# Editing a minibinder against a thioredoxin domain-containing protein

The surface covered by this binder was made mostly of loops, in which aromatic side chains and exposed backbone lay alongside lysines and arginines. It belonged to a thioredoxin domain-containing protein from Acetobacteraceae, and the 67-residue minibinder met it chiefly with its first helix. All structures and binding outcomes described here were computed, not measured in a laboratory.

Target sequence: MRSTALFRTLLLATALTVSVAGVAQTAAAQTSTAPAAAALPVPQIGSAPITAVAHPYAEPESAHAAVDAAFAQARKTGRKVLIDFGANWCPDCRVLAGVLTHPAVSPWVEQTFEVVSVNVDHFNQNMDLAKKFGITIKAIPVALIVTPDGKVLNGDETLALGDARRMSGQAVVDKLAEWAKRS

Starting binder: DEEDEDYDVYQKVSFMYYYGKGAKDDIEELFNNPEKVKEYIRKLKRLYKKGVISKKLLDKYLKFLKQ

Each design was compared with its parent, the best design up to that point. Edited residues always belong to the binder, and the partners named for them belong to the target.

## Design 1: Gln11Phe and Phe15Ser

In helix 1, Gln11 lay against the target's Trp89, Phe123, Ala139 and Ile140 and hydrogen-bonded to the Ile140 backbone, while Phe15 touched Phe123, Ile137 and Lys138. Gln11Phe with Phe15Ser gave what was likely a poorer binder than the parent. The model could not place it reliably, and neither edit could be blamed alone.

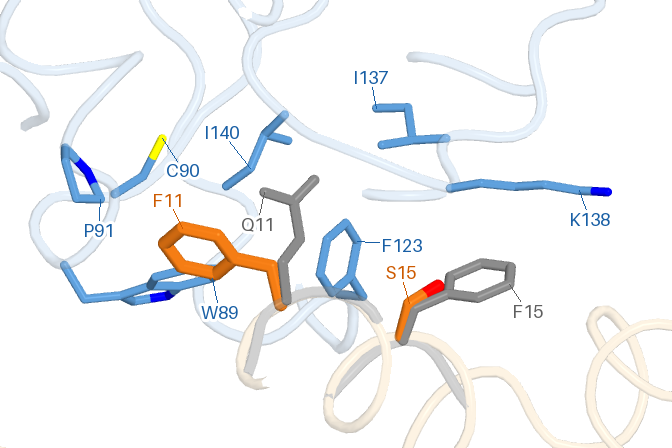
Gln11Phe and Phe15Ser laid onto the parent's pose, with old side chains gray, new ones orange, and target residues, including Trp89, Phe123 and Ile140, blue. These views use one predicted model apiece and draw its polar contacts as dashes; the text goes by what most predictions agree on, which may be fewer bonds.

## Design 2: Asp8Leu and Phe15Met

Asp8Leu changed a helix 1 residue that only grazed Arg165, and Phe15Met removed the ring resting on Phe123, Ile137 and Lys138. The predicted effect on binding was unfavorable. No dependable pose emerged. Flexible methionine may have been a poor substitute for a flat ring, although Asp8Leu could also have contributed.

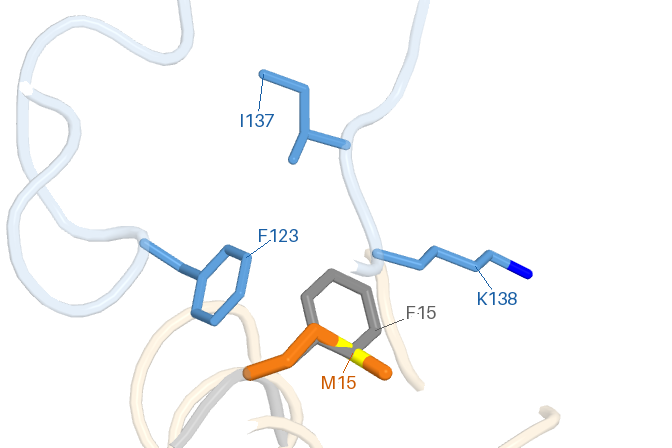
Phe15Met laid onto the parent's pose beside target Phe123, Ile137 and Lys138.

## Design 3: Asp1Ile

Asp1Ile put a hydrophobic residue at the binder's N-terminus, where aspartate had brushed Arg166. In the prediction, binding held, and the parent was kept. The new pose was uncertain, but so marginal a contact probably had little to lose.

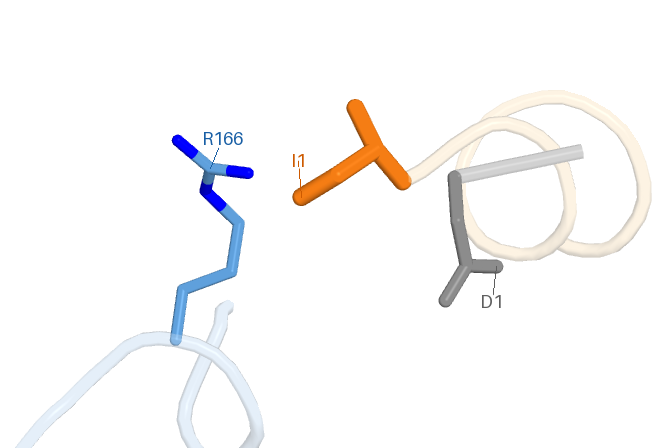
Asp1Ile beside target Arg166.

## Design 4: Phe15Tyr

Phe15Tyr added a hydroxyl to the ring that met Phe123, Ile137 and Lys138. Modelled target binding was roughly preserved, and the edit was not carried forward. Its contacts could not be assigned with confidence, but keeping an aromatic ring plausibly made the change tolerable.

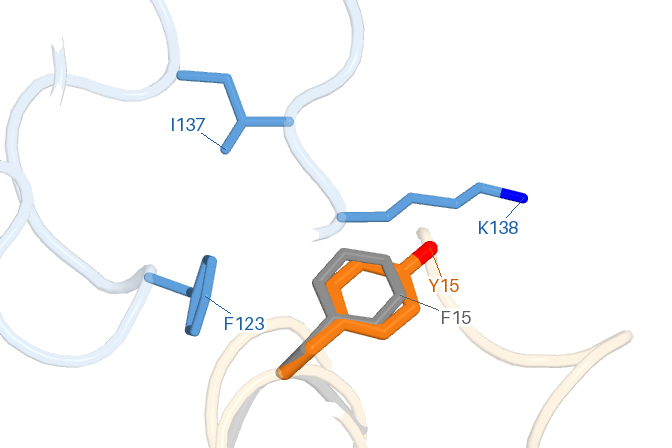
Phe15Tyr with target Phe123, Ile137 and Lys138.

## Design 5: Gln11His and Tyr18Phe

Gln11His replaced the amide bonded to the Ile140 backbone, and Tyr18Phe took the hydroxyl from a helix 1 ring lying against His122 and Asn124. This was expected to be a poorer binder than the parent. Histidine may not have matched glutamine's reach, but with paired edits and no trustworthy pose the cause stayed open.

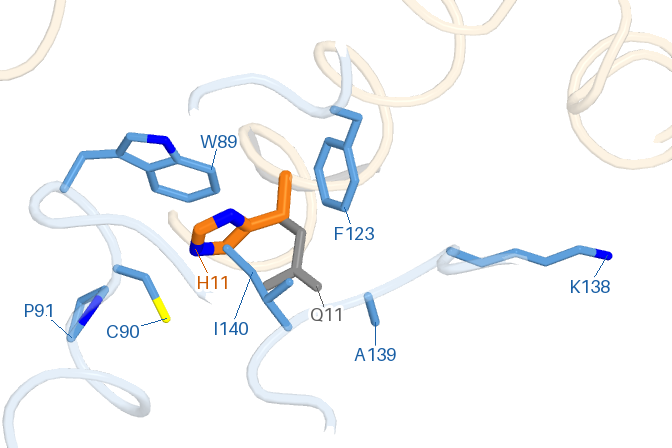
Gln11His laid onto the parent's pose near target Trp89, Phe123, Ala139 and Ile140.

## Design 6: Asp4Glu and Tyr18Asn

Asp4Glu lengthened the helix 1 acid that formed salt bridges with Arg165 and Arg166, while Tyr18Asn removed the ring beside His122 and Asn124. The computed effect on binding was about nil, so the parent stayed.

Glu4 kept the Arg165 bridge but approached the like charges of the target's Asp92 and Asp163, and the binder's Asp1 took over the Arg166 bridge. Asn18 retained the tyrosine's neighbors and hydrogen-bonded to the His122 backbone, while Gln11 lost its packing against Ile140. Gains and losses may have cancelled.

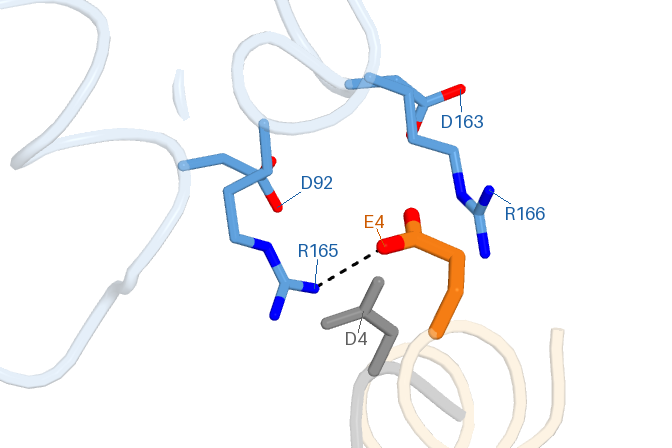
Asp4Glu among target Asp92, Asp163, Arg165 and Arg166.

## Design 7: Tyr19Phe

Tyr19, in helix 1, rested on Met127, Lys131 and Thr136 and hydrogen-bonded to Lys131. With Tyr19Phe, predicted binding worsened. There was no reliable structure to inspect, but only the hydroxyl had been removed, which suggested that a polar group mattered here.

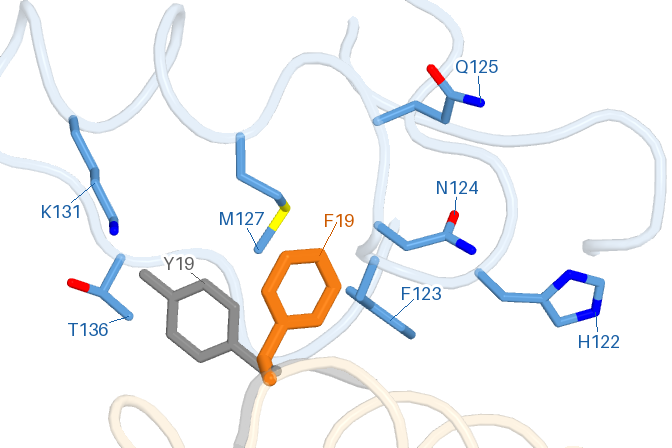
Tyr19Phe laid onto the parent's pose near target Phe123, Met127, Lys131 and Thr136.

## Design 8: Gln11Phe and Phe15Ile

Gln11Phe replaced the partner of the Ile140 backbone, and Phe15Ile put a branched chain where a ring had met Phe123, Ile137 and Lys138. Computed target binding was diminished, and the pose was unresolved. Phenylalanine's side chain cannot supply glutamine's hydrogen bond, and isoleucine lacks an aromatic face, so either edit might have been costly.

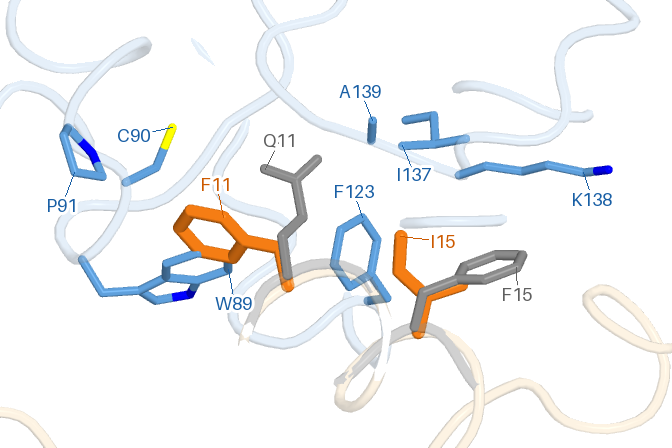
Gln11Phe and Phe15Ile laid onto the parent's pose near target Trp89, Phe123, Ile137 and Lys138.

## Design 9: Tyr19Met

Tyr19Met exchanged the tyrosine against Met127, Lys131 and Thr136 for a flexible, nonpolar chain. The model rated it a poorer binder than the parent and could not settle its placement. Like phenylalanine, methionine lacked a good hydrogen-bonding group, a possible shared cause.

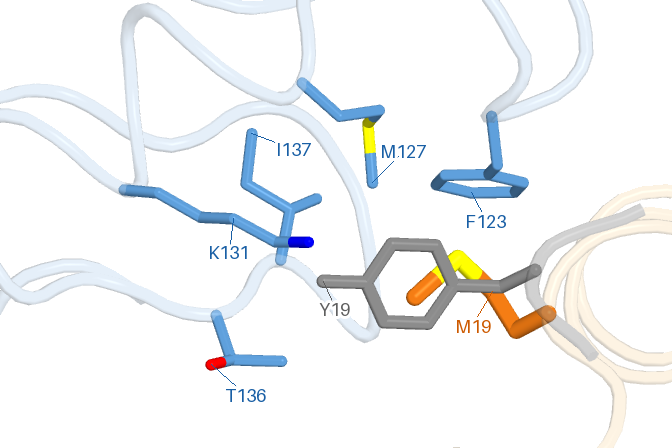
Tyr19Met with target Phe123, Met127, Lys131 and Thr136.

## Design 10: Phe15Asp

Phe15Asp placed a short acid where the ring had covered Phe123, Ile137 and Lys138. Its predicted effect on binding was unfavorable. No convincing pose was obtained, but a carboxylate probably suited this largely nonpolar patch badly, despite the nearby lysine.

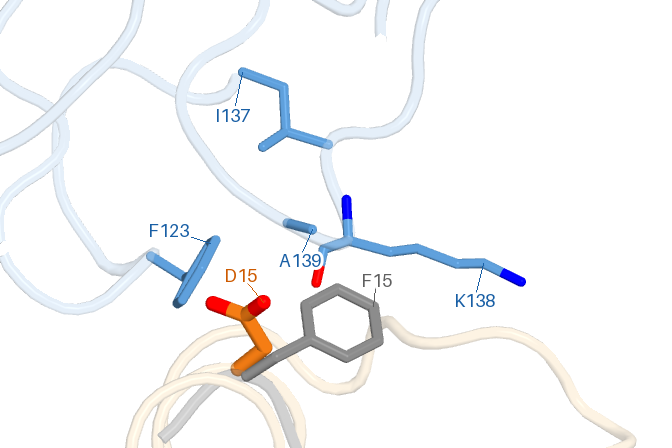
Phe15Asp laid onto the parent's pose beside target Phe123, Ile137, Lys138 and Ala139.

## Design 11: Tyr19Gln

Tyr19Gln substituted an amide for the ring that touched Met127 and Thr136 and bonded to Lys131. Predicted binding improved greatly, and this design became the parent.

Gln19 gave up the tyrosine's contacts and hydrogen-bonded to the Phe123 backbone instead. Elsewhere, Gln11 stopped packing against Ile140 but kept its backbone bond. Together with the phenylalanine and methionine results, this suggested that position 19 rewarded a well-placed hydrogen bond more than nonpolar bulk. Backbone groups make attractive partners because they generally move less than a lysine tip.

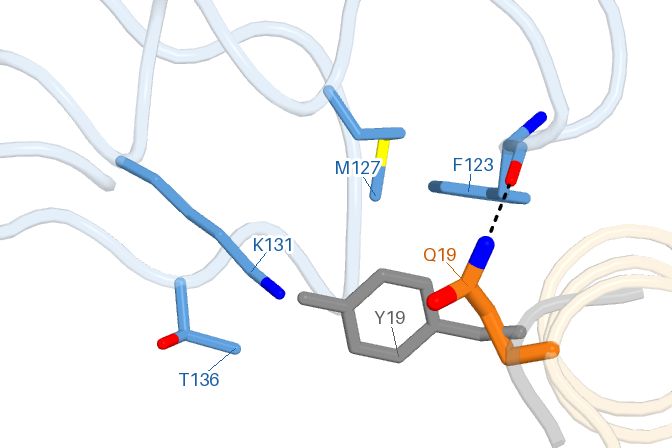
Tyr19Gln with target Phe123, Met127, Lys131 and Thr136.

## Design 12: Gln11Val

Gln11Val shortened the residue that touched Trp89, Phe123 and Ala139 and bonded to the Ile140 backbone. Modelled target binding was sharply diminished.

Val11 kept the same packing partners but lost the hydrogen bond, and the binder's Ser14 lost contact with His122. This single edit pointed to the backbone bond as important, although valine's low helix propensity may have added to the cost.

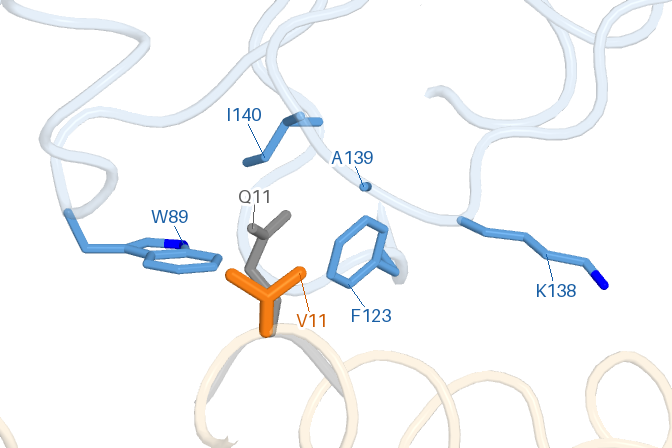
Gln11Val with target Trp89, Phe123, Ala139 and Ile140.

## Design 13: Phe15Tyr and Asp26Lys

In the parent, Phe15 lay against Phe123 and Lys138, and Asp26 in helix 2 formed a salt bridge with that same lysine. Phe15Tyr with Asp26Lys was predicted to make a far poorer binder.

Tyr15 kept the ring's contacts, whereas Lys26 found no lasting partner, and a new bridge from Asp8 to Arg165 did not compensate. Since Phe15Tyr alone had been neutral in the earlier parent, the charge reversal was the likelier cause.

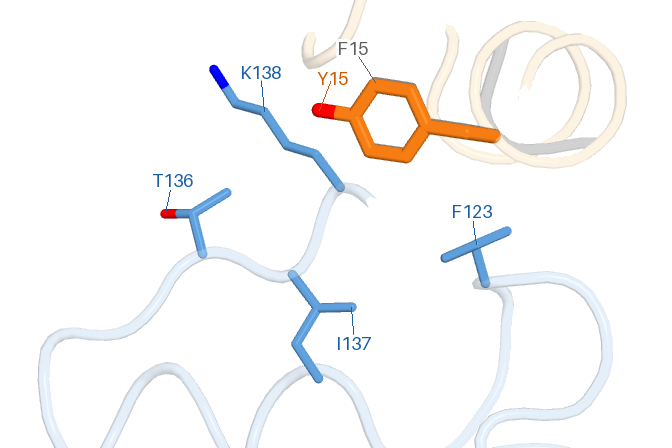
Phe15Tyr with target Phe123, Thr136, Ile137 and Lys138.

## Design 14: Tyr18Asn and Gly22Glu

Tyr18Asn replaced the ring against His122 and Asn124, and Gly22Glu added an acid at a helix 2 position that had made no stable contact. The computed effect on binding was favorable, and both edits were carried forward.

Asn18 bonded to the His122 backbone and touched Asn124, Glu22 formed a salt bridge with Lys131, and Gln19 gained contact with Met127. The added polar interactions plausibly helped, but neither edit was tested alone.

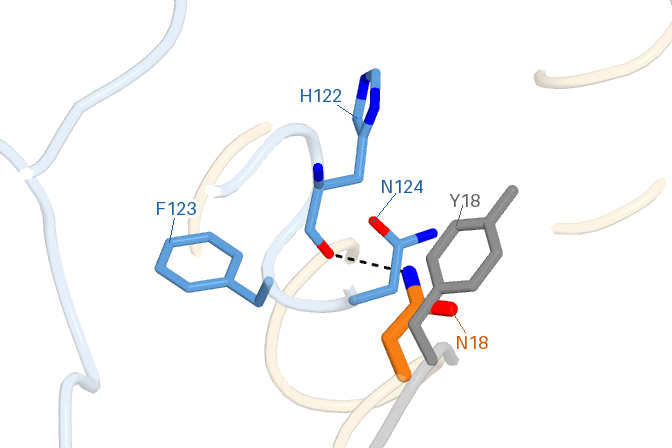
Tyr18Asn with target His122, Phe123 and Asn124.

## Design 15: Gln11Tyr and Glu22Arg

Gln11Tyr enlarged the residue bonded to the Ile140 backbone, and Glu22Arg reversed the charge paired with Lys131. Predicted binding worsened greatly.

Tyr11 lay against Trp89, Cys90, Pro91 and Ile140 and bonded to the side chain and backbone of Asp92, but the Ile140 bond was gone. Arg22 sat near the positive Lys131. Meanwhile, Asn18 gained a bond to Asn124 and Gln19 left Met127. The lost backbone bond, charge repulsion or both probably outweighed the new contacts.

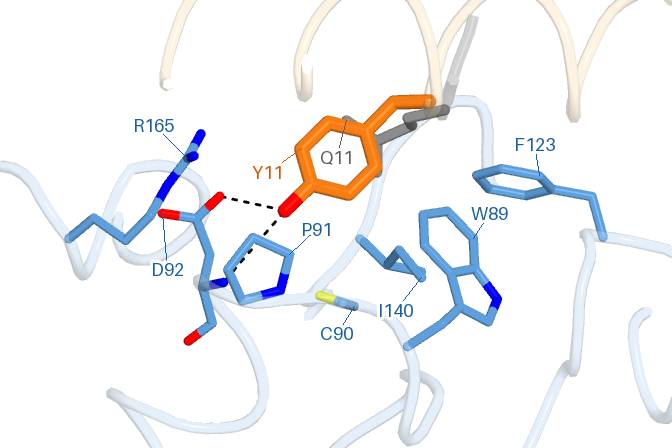
Gln11Tyr with target Trp89, Cys90, Pro91, Asp92 and Ile140.

## Design 16: Asp8Met and Tyr10Leu

In helix 1, Asp8 had no persistent partner, while Tyr10 touched Trp89 and His122 and hydrogen-bonded to the latter. With Asp8Met and Tyr10Leu, modelled target binding was enhanced, and this design became the parent.

Met8 likewise stayed free of the target, and Leu10 kept only Trp89. Elsewhere, Tyr7 gained contact with Trp89, Phe15 reached Thr136 and Gln19 bonded to Lys131, while Asp4 lost its packing against Arg166. The edited residues' own contacts did not explain the gain, though the helix may have settled more favorably.

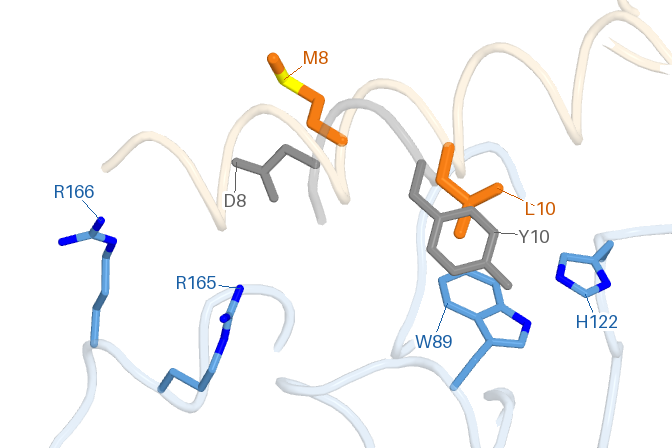
Tyr10Leu and Asp8Met with target Trp89, His122, Arg165 and Arg166.

## Design 17: Phe15Asp

Phe15Asp now removed a ring that covered Phe123, Thr136, Ile137 and Lys138. The result was expected to be a far poorer binder than the parent.

Asp15 still touched Phe123 and Lys138, and even formed a salt bridge with the lysine, but lost Thr136 and Ile137. Gln19 traded its bonds to Phe123 and Lys131 for one to the Ile137 backbone, while Leu10 reached His122 and Asn18 reached Phe123. A charge pair apparently could not repay the lost aromatic packing and disturbed hydrogen bonds.

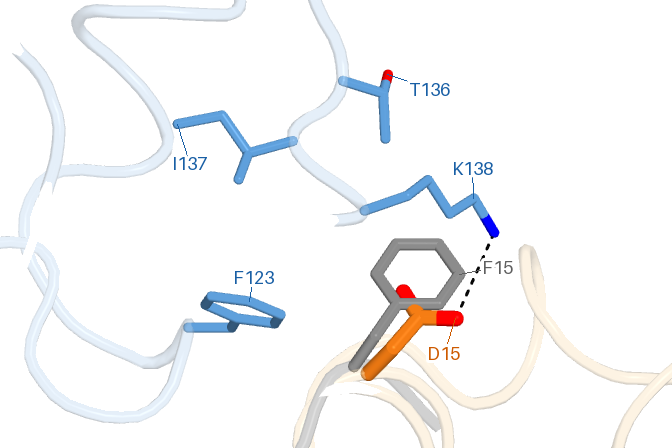
Phe15Asp with target Phe123, Thr136, Ile137 and Lys138.

## The final design and what the target favored

Design 16 was the best overall, with predicted binding far better than the start and a confidently modelled interface. It carried Asp8Met, Tyr10Leu, Tyr18Asn, Tyr19Gln and Gly22Glu.

Final binder: DEEDEDYMVLQKVSFMYNQGKEAKDDIEELFNNPEKVKEYIRKLKRLYKKGVISKKLLDKYLKFLKQ

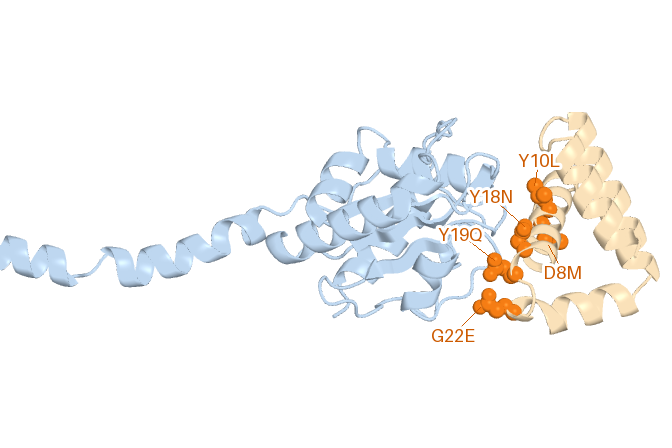
The final complex, with the target pale blue, the binder pale orange, and side chains that differ from the start as orange spheres.

The predictions favored a helix that offered amide side chains to the target's loop backbone: Gln11 to Ile140, Gln19 to Phe123 and, with less direct support, Asn18 to His122. They also favored an aromatic ring at position 15, against Phe123 and the stretch from Thr136 to Lys138. Around this center, the binder's Tyr7 and Leu10 covered Trp89, its Ser14 and Leu57 met His122, and its acids faced the target's positive charges: Asp4 with Arg165 and Arg166, Glu22 with Lys131, and Asp26 with Lys138.

The predictions argued against replacing Gln11, giving up the ring at 15 or putting a nonpolar side chain at 19. On the evidence of paired edits, they also disfavored positive charges at 22 and 26, opposite the target's lysines.